# Mutations in a minibinder designed against a bacterial dehydratase

The target was a dehydratase from Pseudomonadota, possibly a single domain of the protein, and the binder was an 89-residue miniprotein. The structures and all effects on binding described here are a model's predictions, not measurements.

Target sequence: MRFTIPPDHPCLPGHFPGHPVVPGVVVLEQVMTAIASADAVPAPWRLPQVKFLAPLLPGQEAEVRIEGAAPRWRFEVRHADAVLARGEIRSAAA

Starting design: QSRKRFYKKMRRTLELLLRASEEAGEDEDVELIFDENGEPIDAVPGPPGEDSIQKDFGEQFFGDGDFSDPSVRKKAREKIKEYDELLNQ

Modelled complex:
């Protein structure tokens, strides 16, 4: 799944003045959308692990990569060849 | 409108992390729980993992922080008040 956060997105004001960066919770929202599209297992989902390795800037195209299947997925969020975030998602039964 | 929805999400995330971190033991981390729309709805103490929720979200909100640290939890309470003020405008 690919996504881009537009420069006028409401998450950007105040994060950070002069240096707009997409907040990690907005990146995670995209990860959850990708899990839902995979038609795996209904919510709620658990996030036991995450690492935000580098910032995502507005206008940068990112890609969500998901591996595994219910009850456990691993994800990466990438821009070009750089991994910006990684983590693990589990269904409630895991 | 859209901005207030985002402020509510940030405030809720901080509140959940704060409360779960206060409940967590010294050897525990926190797990966030999300609904189908990507909204945080709960947080619970959980076993430590390779990539810590408490540390990484502390860094996300504060640059250099860990929710296991009481001083970071104090910053979180102050940040929640800031979001409450923004939500009341």
């Amino acid at each position: 799944m690919r996504f881009t956060i537009p420069p006028d997105h409401p998450c950007l004001p105040g994060h950070f003045p002069g240096h707009p960066v997409v907040p990690g919770v907005v990146v995670l929202e995209q990860v959850m959308t990708a899990i839902a599209s995979a038609d795996a297992v209904p919510a709620p989902w658990r996030l036991p692990q995450v690492k935000f390795l580098a910032p995502l800037l507005p206008g940068q195209e990112a890609e969500v990569r998901i591996e595994g299947a219910a009850p456990r997925w691993r994800f990466e969020v990438r821009h070009a060849d750089a991994v910006l975030a990684r983590g693990e998602i589990r269904s409630a039964a895991a | 409108q859209s901005r207030k929805r985002f402020y509510k999400k940030m405030r809720r995330t901080l509140e959940l992390l704060l409360r779960a971190s206060e409940e967590a033991g010294e050897d525990e981390d926190v797990e966030l729980i999300f609904d189908e729309n990507g909204e945080p709805i709960d947080a619970v103490p959980g076993p430590p993992g390779e990539d810590s929720i408490q540390k990484d979200f502390g860094e996300q909100f504060f640059g250099d922080g860990d929710f296991s640290d009481p001083s970071v939890r104090k910053k979180a309470r102050e940040k929640i008040k800031e979001y409450d003020e923004l939500l009341n405008q």

The starting design met the target with two helices and a strand. The binder's first helix laid Phe6, Met10 and Thr13 against the region around target Pro23, Val25 and Val26, while its Lys9 formed a salt bridge with target Glu29. The binder's strand made backbone hydrogen bonds from Leu32 to target Leu47 and from Phe34 to target Trp45. On the second helix, Ile53 and Phe57 covered a hydrophobic patch that included target Leu47, Val50 and Phe52.

Each new design was made from the working design, the best up to that point, and compared with it.

## Glu50Lys

Glu50, in a binder loop, only grazed target Gln49. With lysine there, the design was about level by the score and was not kept. Lys50 made the same glancing contact, which suggested that charge mattered little at this peripheral position.

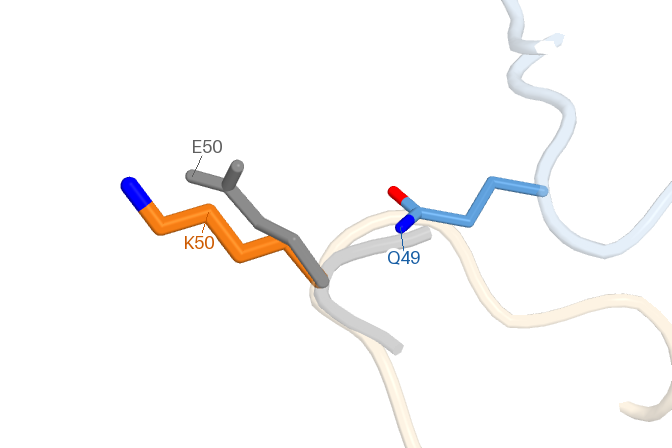
Glu50Lys beside target Gln49, with the old side chain in gray, the new one in orange and target residues in blue. Each close-up shows one of several predicted models, with close polar atoms joined by dashes; the text follows the consensus of the predictions, so the two can differ.

## Glu59Gln

Glu59, on the binder's second helix, lay just within reach of target Lys51. Removing its charge made no real difference by the score, and the working design stood. Gln59 brushed the lysine in the same way, so the glutamate had probably gained little from that nearby positive charge.

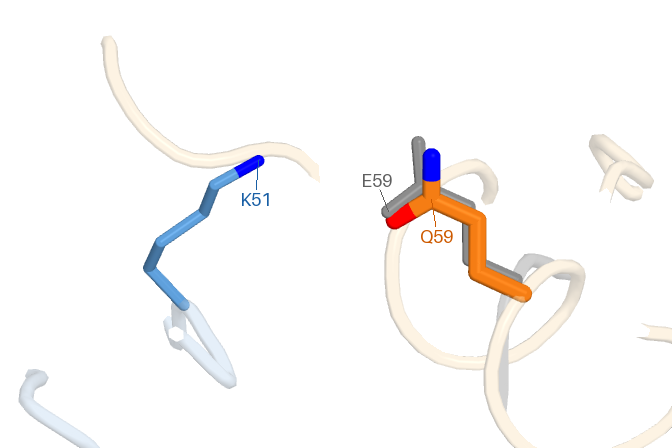
Glu59Gln with target Lys51.

## Asp56Ala

Asp56, also on the second helix, packed against target Val50, Lys51 and Phe52. It formed a salt bridge with the lysine and a hydrogen bond to the phenylalanine's backbone. The alanine design was superior by the score and became the working design.

Ala56 gave up both polar interactions but still touched target Val50 and Phe52, and binder Glu36 gained a contact with target Ala43. Shielding a carboxylate from water beside hydrophobic residues may have cost more than its bonds repaid. Alanine also suits a helix better than aspartate does.

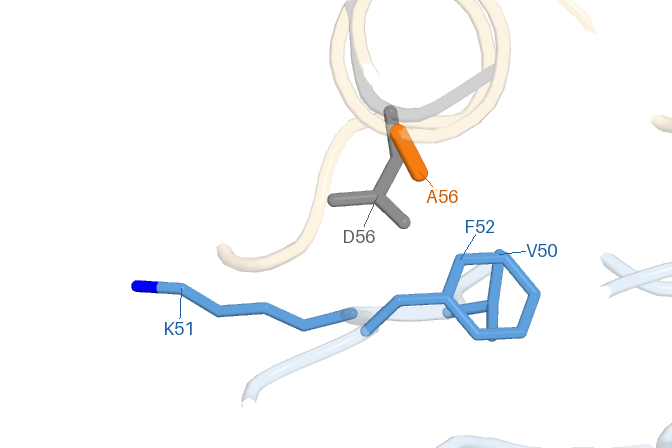
Asp56Ala with target Val50, Lys51 and Phe52.

## Gly38His

Gly38, in the loop after the binder's strand, scarcely reached target Glu29 and Met32. Histidine proved superior by the score and was carried forward.

His38 packed against both residues and hydrogen-bonded to target Thr33, apparently using space that glycine had left empty. Other contacts shifted too. Binder Arg5 gained a salt bridge to target Glu29, Phe6 exchanged target Pro23 for His9 and Pro10, and Glu36 stopped packing on target Ala43 and Trp45. Some of the benefit may have come from this resettling.

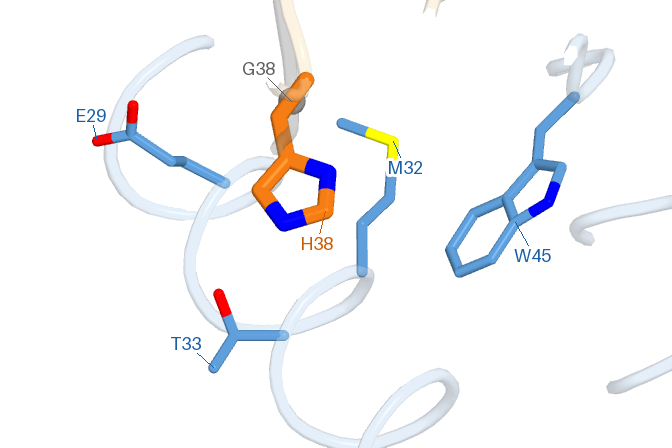
Gly38His with target Glu29, Met32, Thr33 and Trp45.

## Lys9Asn/Glu31Tyr

Binder Lys9 lay against target Val25 and formed a salt bridge with Glu29. Glu31, on the binder's strand, paired with target Arg46 and touched Pro48. By the score, the double mutant was far inferior, and it was dropped.

Asn9 hardly reached target Glu29, and Tyr31 retained only the proline contact. Binder Phe57 also came away from target Leu47. Losing two salt bridges and some hydrophobic packing could explain the decline, but the two mutations' shares could not be separated.

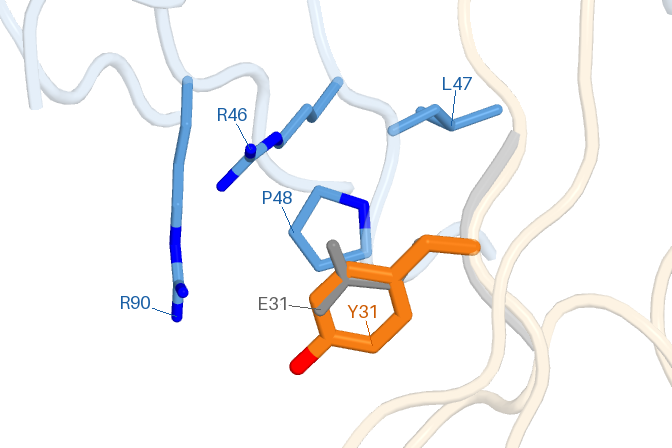
Glu31Tyr with target Arg46, Leu47, Pro48 and Arg90.

## Arg3Leu/Ile53Phe

Arg3, on the binder's first helix, touched target Pro10 and Pro13, while Ile53 fitted against the target stretch from Leu47 to Val50. This design was markedly inferior by the score and was discarded.

Leu3 reached only target Pro10. Phe53 packed on target Leu47 and made a backbone hydrogen bond with Pro48, but lost Gln49 and Val50. The first helix's contacts shifted toward target Val25, and binder Arg5 lost its salt bridge. The aromatic ring may have been too bulky for isoleucine's place, although Arg3Leu could also have unsettled the pose.

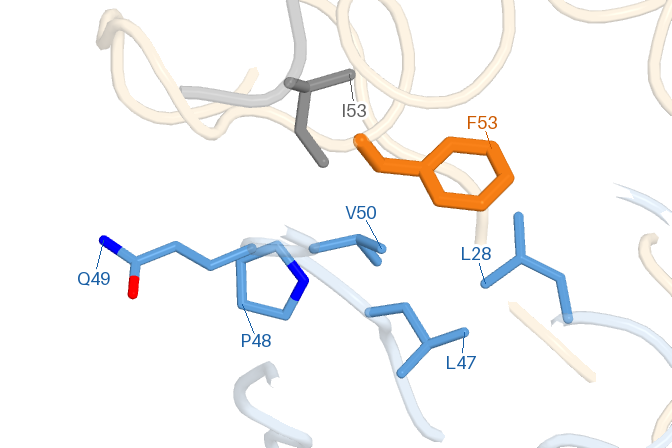
Ile53Phe with target Leu28, Leu47, Pro48, Gln49 and Val50.

## Glu36Val/Phe57Asn

Glu36, in a binder loop, skimmed target Ala43, and Phe57 rested on target Leu47. Mutating both gave a design that was far inferior by the score, so neither change was kept.

The model could not place this binder with confidence, leaving no new contacts to interpret. Putting a small polar amide over a hydrophobic patch made Phe57Asn the likelier cause, though it was not tested alone.

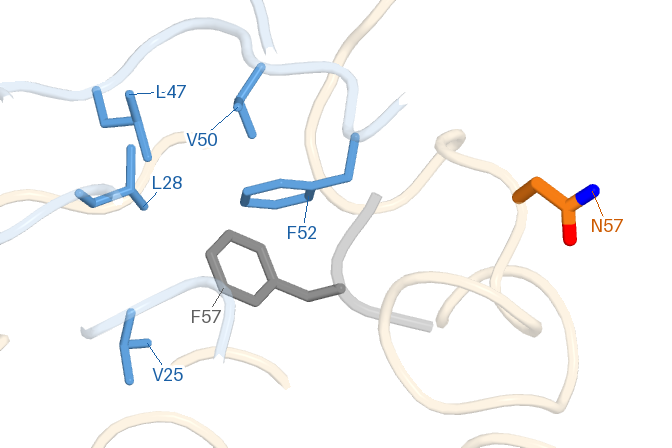
Phe57Asn, overlaid on the earlier design's pose, with target Val25, Leu28, Leu47, Val50 and Phe52.

## Glu31Arg/Asp51Glu

Binder Glu31 held its salt bridge to target Arg46. Asp51, in a binder loop, packed along target Gln49 to Lys51, made a backbone hydrogen bond with Val50 and paired with Arg86. The result was inferior by the score, and the working design remained.

Glu51 preserved the hydrogen bond and the salt bridge but packed less along the target strand. Arg31 touched only target Pro48, and binder Ile33 lost its contact with Arg46. Repulsion between the two arginines was a plausible cause, though the longer acid at position 51 may have contributed.

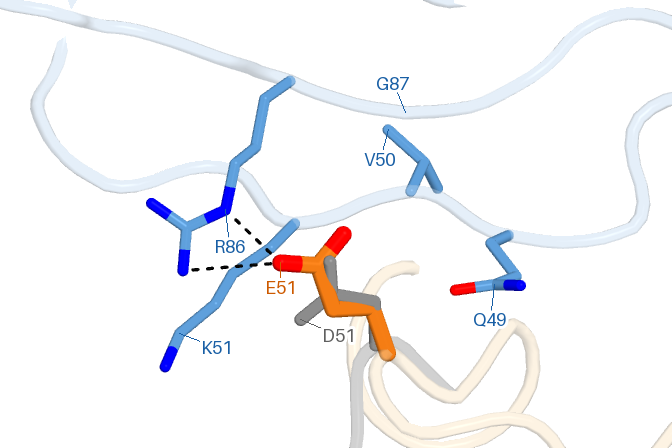
Asp51Glu with target Gln49, Val50, Lys51, Arg86 and Gly87.

## Gly65Ser

Gly65 sat in a binder loop with no consistent target contact. Serine left the design essentially unchanged by the score and was not adopted. It made no steady contact either, and the loop seemed to tolerate a small side chain.

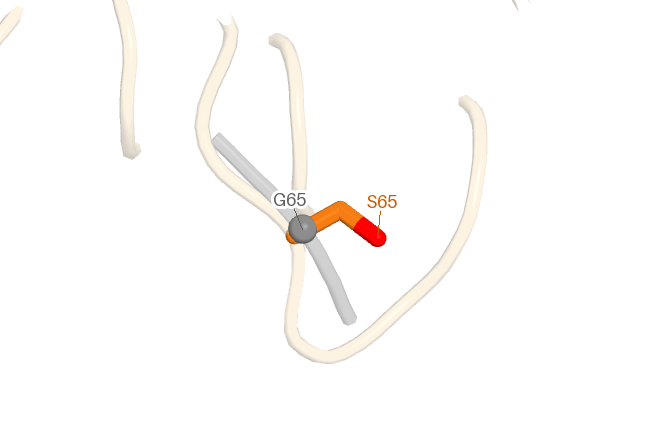
Gly65Ser, with no target residue near enough to be drawn.

## Leu32Glu/Ile33Val

Both residues belonged to the binder's strand. Leu32 met target Leu47 through packing and a backbone hydrogen bond, and Ile33 touched target Pro44 and Arg46. The pair was greatly inferior by the score and was set aside.

No reliable binding arrangement was predicted. Shortening isoleucine to valine is a mild change, so the charge introduced beside target Leu47 was the stronger suspect.

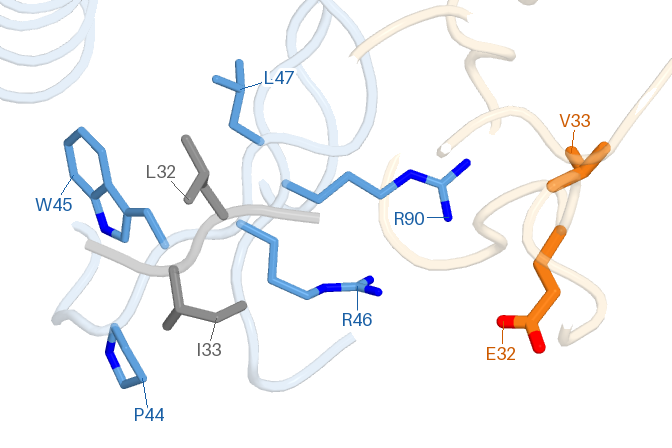
Leu32Glu/Ile33Val, overlaid on the earlier design's pose, with target Pro44, Trp45, Arg46, Leu47 and Arg90.

## Leu32Asn

Here binder Leu32, the partner of target Leu47, was changed alone to a neutral polar residue. This design too was far inferior by the score and was not kept.

Again the model found no convincing placement, so a change at position 32 was enough to do the damage, even without a charge. Asparagine and glutamate both retain the backbone groups needed for strand pairing. The hydrophobic side chain was therefore probably what mattered, whether by covering target Leu47 or by supporting the binder's own fold.

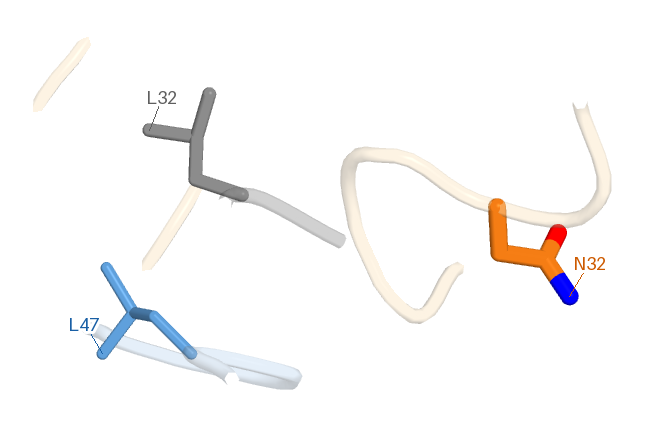
Leu32Asn, overlaid on the earlier design's pose, with target Leu47.

## Lys8Arg/Gln60Glu

Lys8, on the binder's first helix, had no steady partner on the target. Gln60, on the second, hydrogen-bonded to the backbone of target Gly24 and packed on Phe52. Together the mutations were superior by the score, and both entered the working design.

Arg8 still made no steady contact. Glu60 kept the earlier interactions, packed on target Gly24 and added a hydrogen bond to His15. The target's loop also became more involved, as binder Tyr7 and Met10 reached Gly14 and binder Phe61 reached Phe16, although binder His38 lost its hydrogen bond to target Thr33. A carboxylate is a good acceptor for both a histidine and a backbone amide, which made Glu60 the more plausible contributor, but neither mutation was isolated.

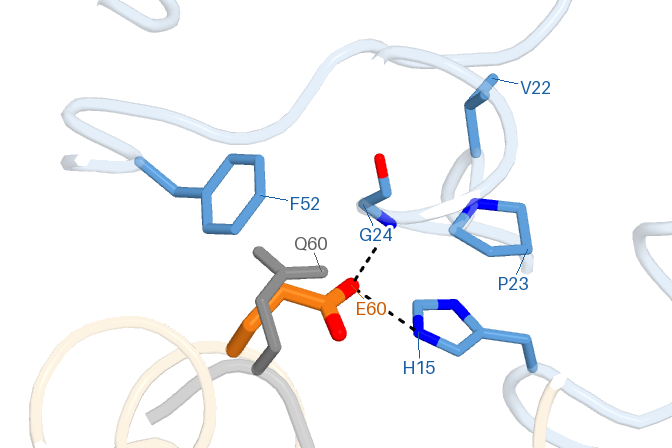
Gln60Glu with target His15, Val22, Pro23, Gly24 and Phe52.

## Tyr83Ala

Tyr83, on the binder's third helix, packed against target Gly14 and hydrogen-bonded to its backbone. Cutting it back to alanine made the design far inferior by the score, and tyrosine stayed.

Ala83 had no steady contact with the target. Binder Arg3, Tyr7 and Lys9 also lost packing on target Pro13, Gly14 and Glu29, respectively. This suggested that the tyrosine both held the target's loop and braced the binder's first helix.

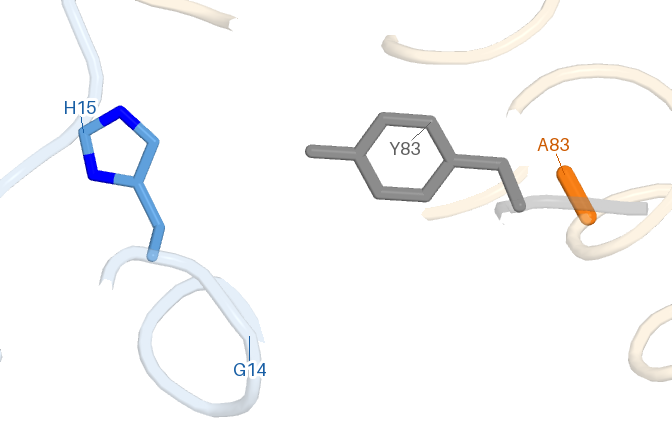
Tyr83Ala with target Gly14 and His15.

## Phe34Leu/Ala56Leu

Binder Phe34 packed on target Met32 and Leu47 and made a backbone hydrogen bond with Trp45. Ala56 sat against target Val50 and Phe52. With leucine at both positions, the design came out heavily inferior by the score and was discarded.

Its position on the target could not be predicted with confidence. Leucine may have underfilled the space at position 34, crowded the space at position 56, or both. Keeping the side chains hydrophobic was evidently not enough.

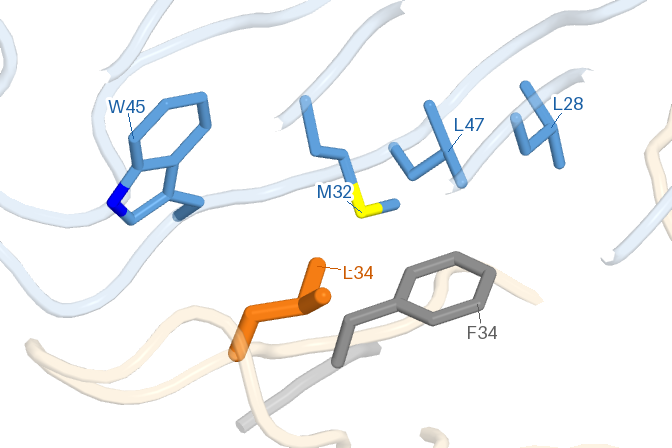
Phe34Leu with target Leu28, Met32, Trp45 and Leu47.

## Tyr83Asn

Binder Tyr83, with its packing and hydrogen bond at target Gly14, was replaced this time by a polar amide. The design was inferior by the score, though less severely than with alanine, and was not retained.

Asn83 made no steady target contact. Binder Met10 and Phe61 lost target Gly14 and Phe16, respectively, while His38 regained its hydrogen bond to target Thr33. Both replacements were probably too short to reach the loop. The contacts did not clearly explain why asparagine cost less.

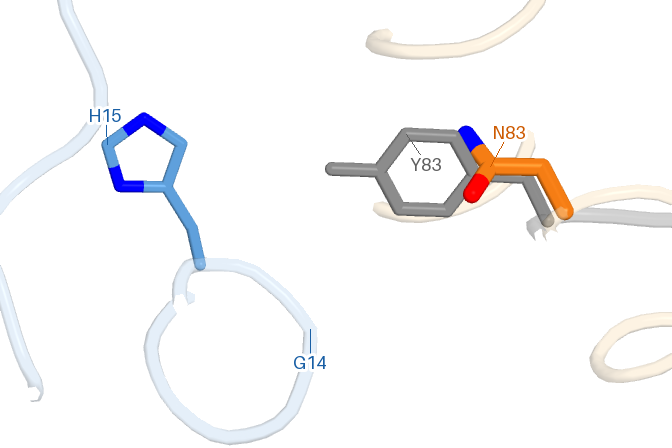
Tyr83Asn with target Gly14 and His15.

## Glu31Met

Binder Glu31 still paired with target Arg46 and touched Pro48. Methionine was comparable by the score, and the working design kept its glutamate.

Met31 packed on both target residues, and binder Pro47 gained a contact with target Pro48. The salt bridge thus appeared replaceable by packing. Its loss alone probably did not explain the earlier designs containing Tyr31 or Arg31, each of which carried another mutation.

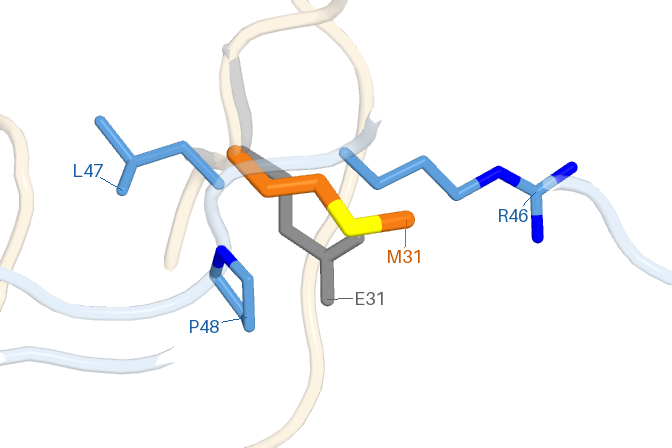
Glu31Met with target Arg46, Leu47 and Pro48.

## Lys8Arg/Gly38His/Asp56Ala/Gln60Glu

The best design combined these mutations. It was far superior to the starting design by the score, and its interface was predicted with confidence.

Final design: QSRKRFYRKMRRTLELLLRASEEAGEDEDVELIFDENHEPIDAVPGPPGEDSIQKAFGEEFFGDGDFSDPSVRKKAREKIKEYDELLNQ

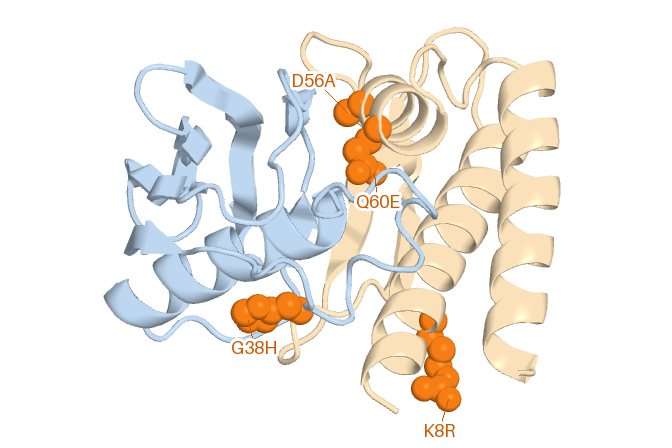
The whole final complex, with the target in pale blue, the binder in pale orange and the side chains that differ from the start as orange spheres.

## What the target asks of a binder

The predictions favored a binder strand paired with target Trp45 and Leu47, with hydrophobic side chains covering the patch around Leu47, Val50 and Phe52. The evidence was most direct for binder Leu32. Phe34, Ile53 and Phe57 also appeared worth keeping, though each was changed only alongside another residue. At binder position 56, small, nonpolar alanine was preferred to aspartate.

Around this core, the predictions favored histidine at binder position 38, against the target helix bearing Glu29 and Met32, and the long reach of binder Tyr83 to target Gly14. The best design also placed binder Glu60 by target His15 and Gly24, Arg5 and Lys9 by target Glu29, and Asp51 by target Arg86. Binder position 31 accepted glutamate or methionine, and positions 50, 59 and 65 were indifferent to the changes tried.

The clearest things to avoid were a polar residue at binder position 32 and a short one at 83. On the weaker evidence of paired mutations, the predictions also argued against extra bulk at 53 or 56, a smaller side chain at 9, 34 or 57, and a positive charge facing target Arg46.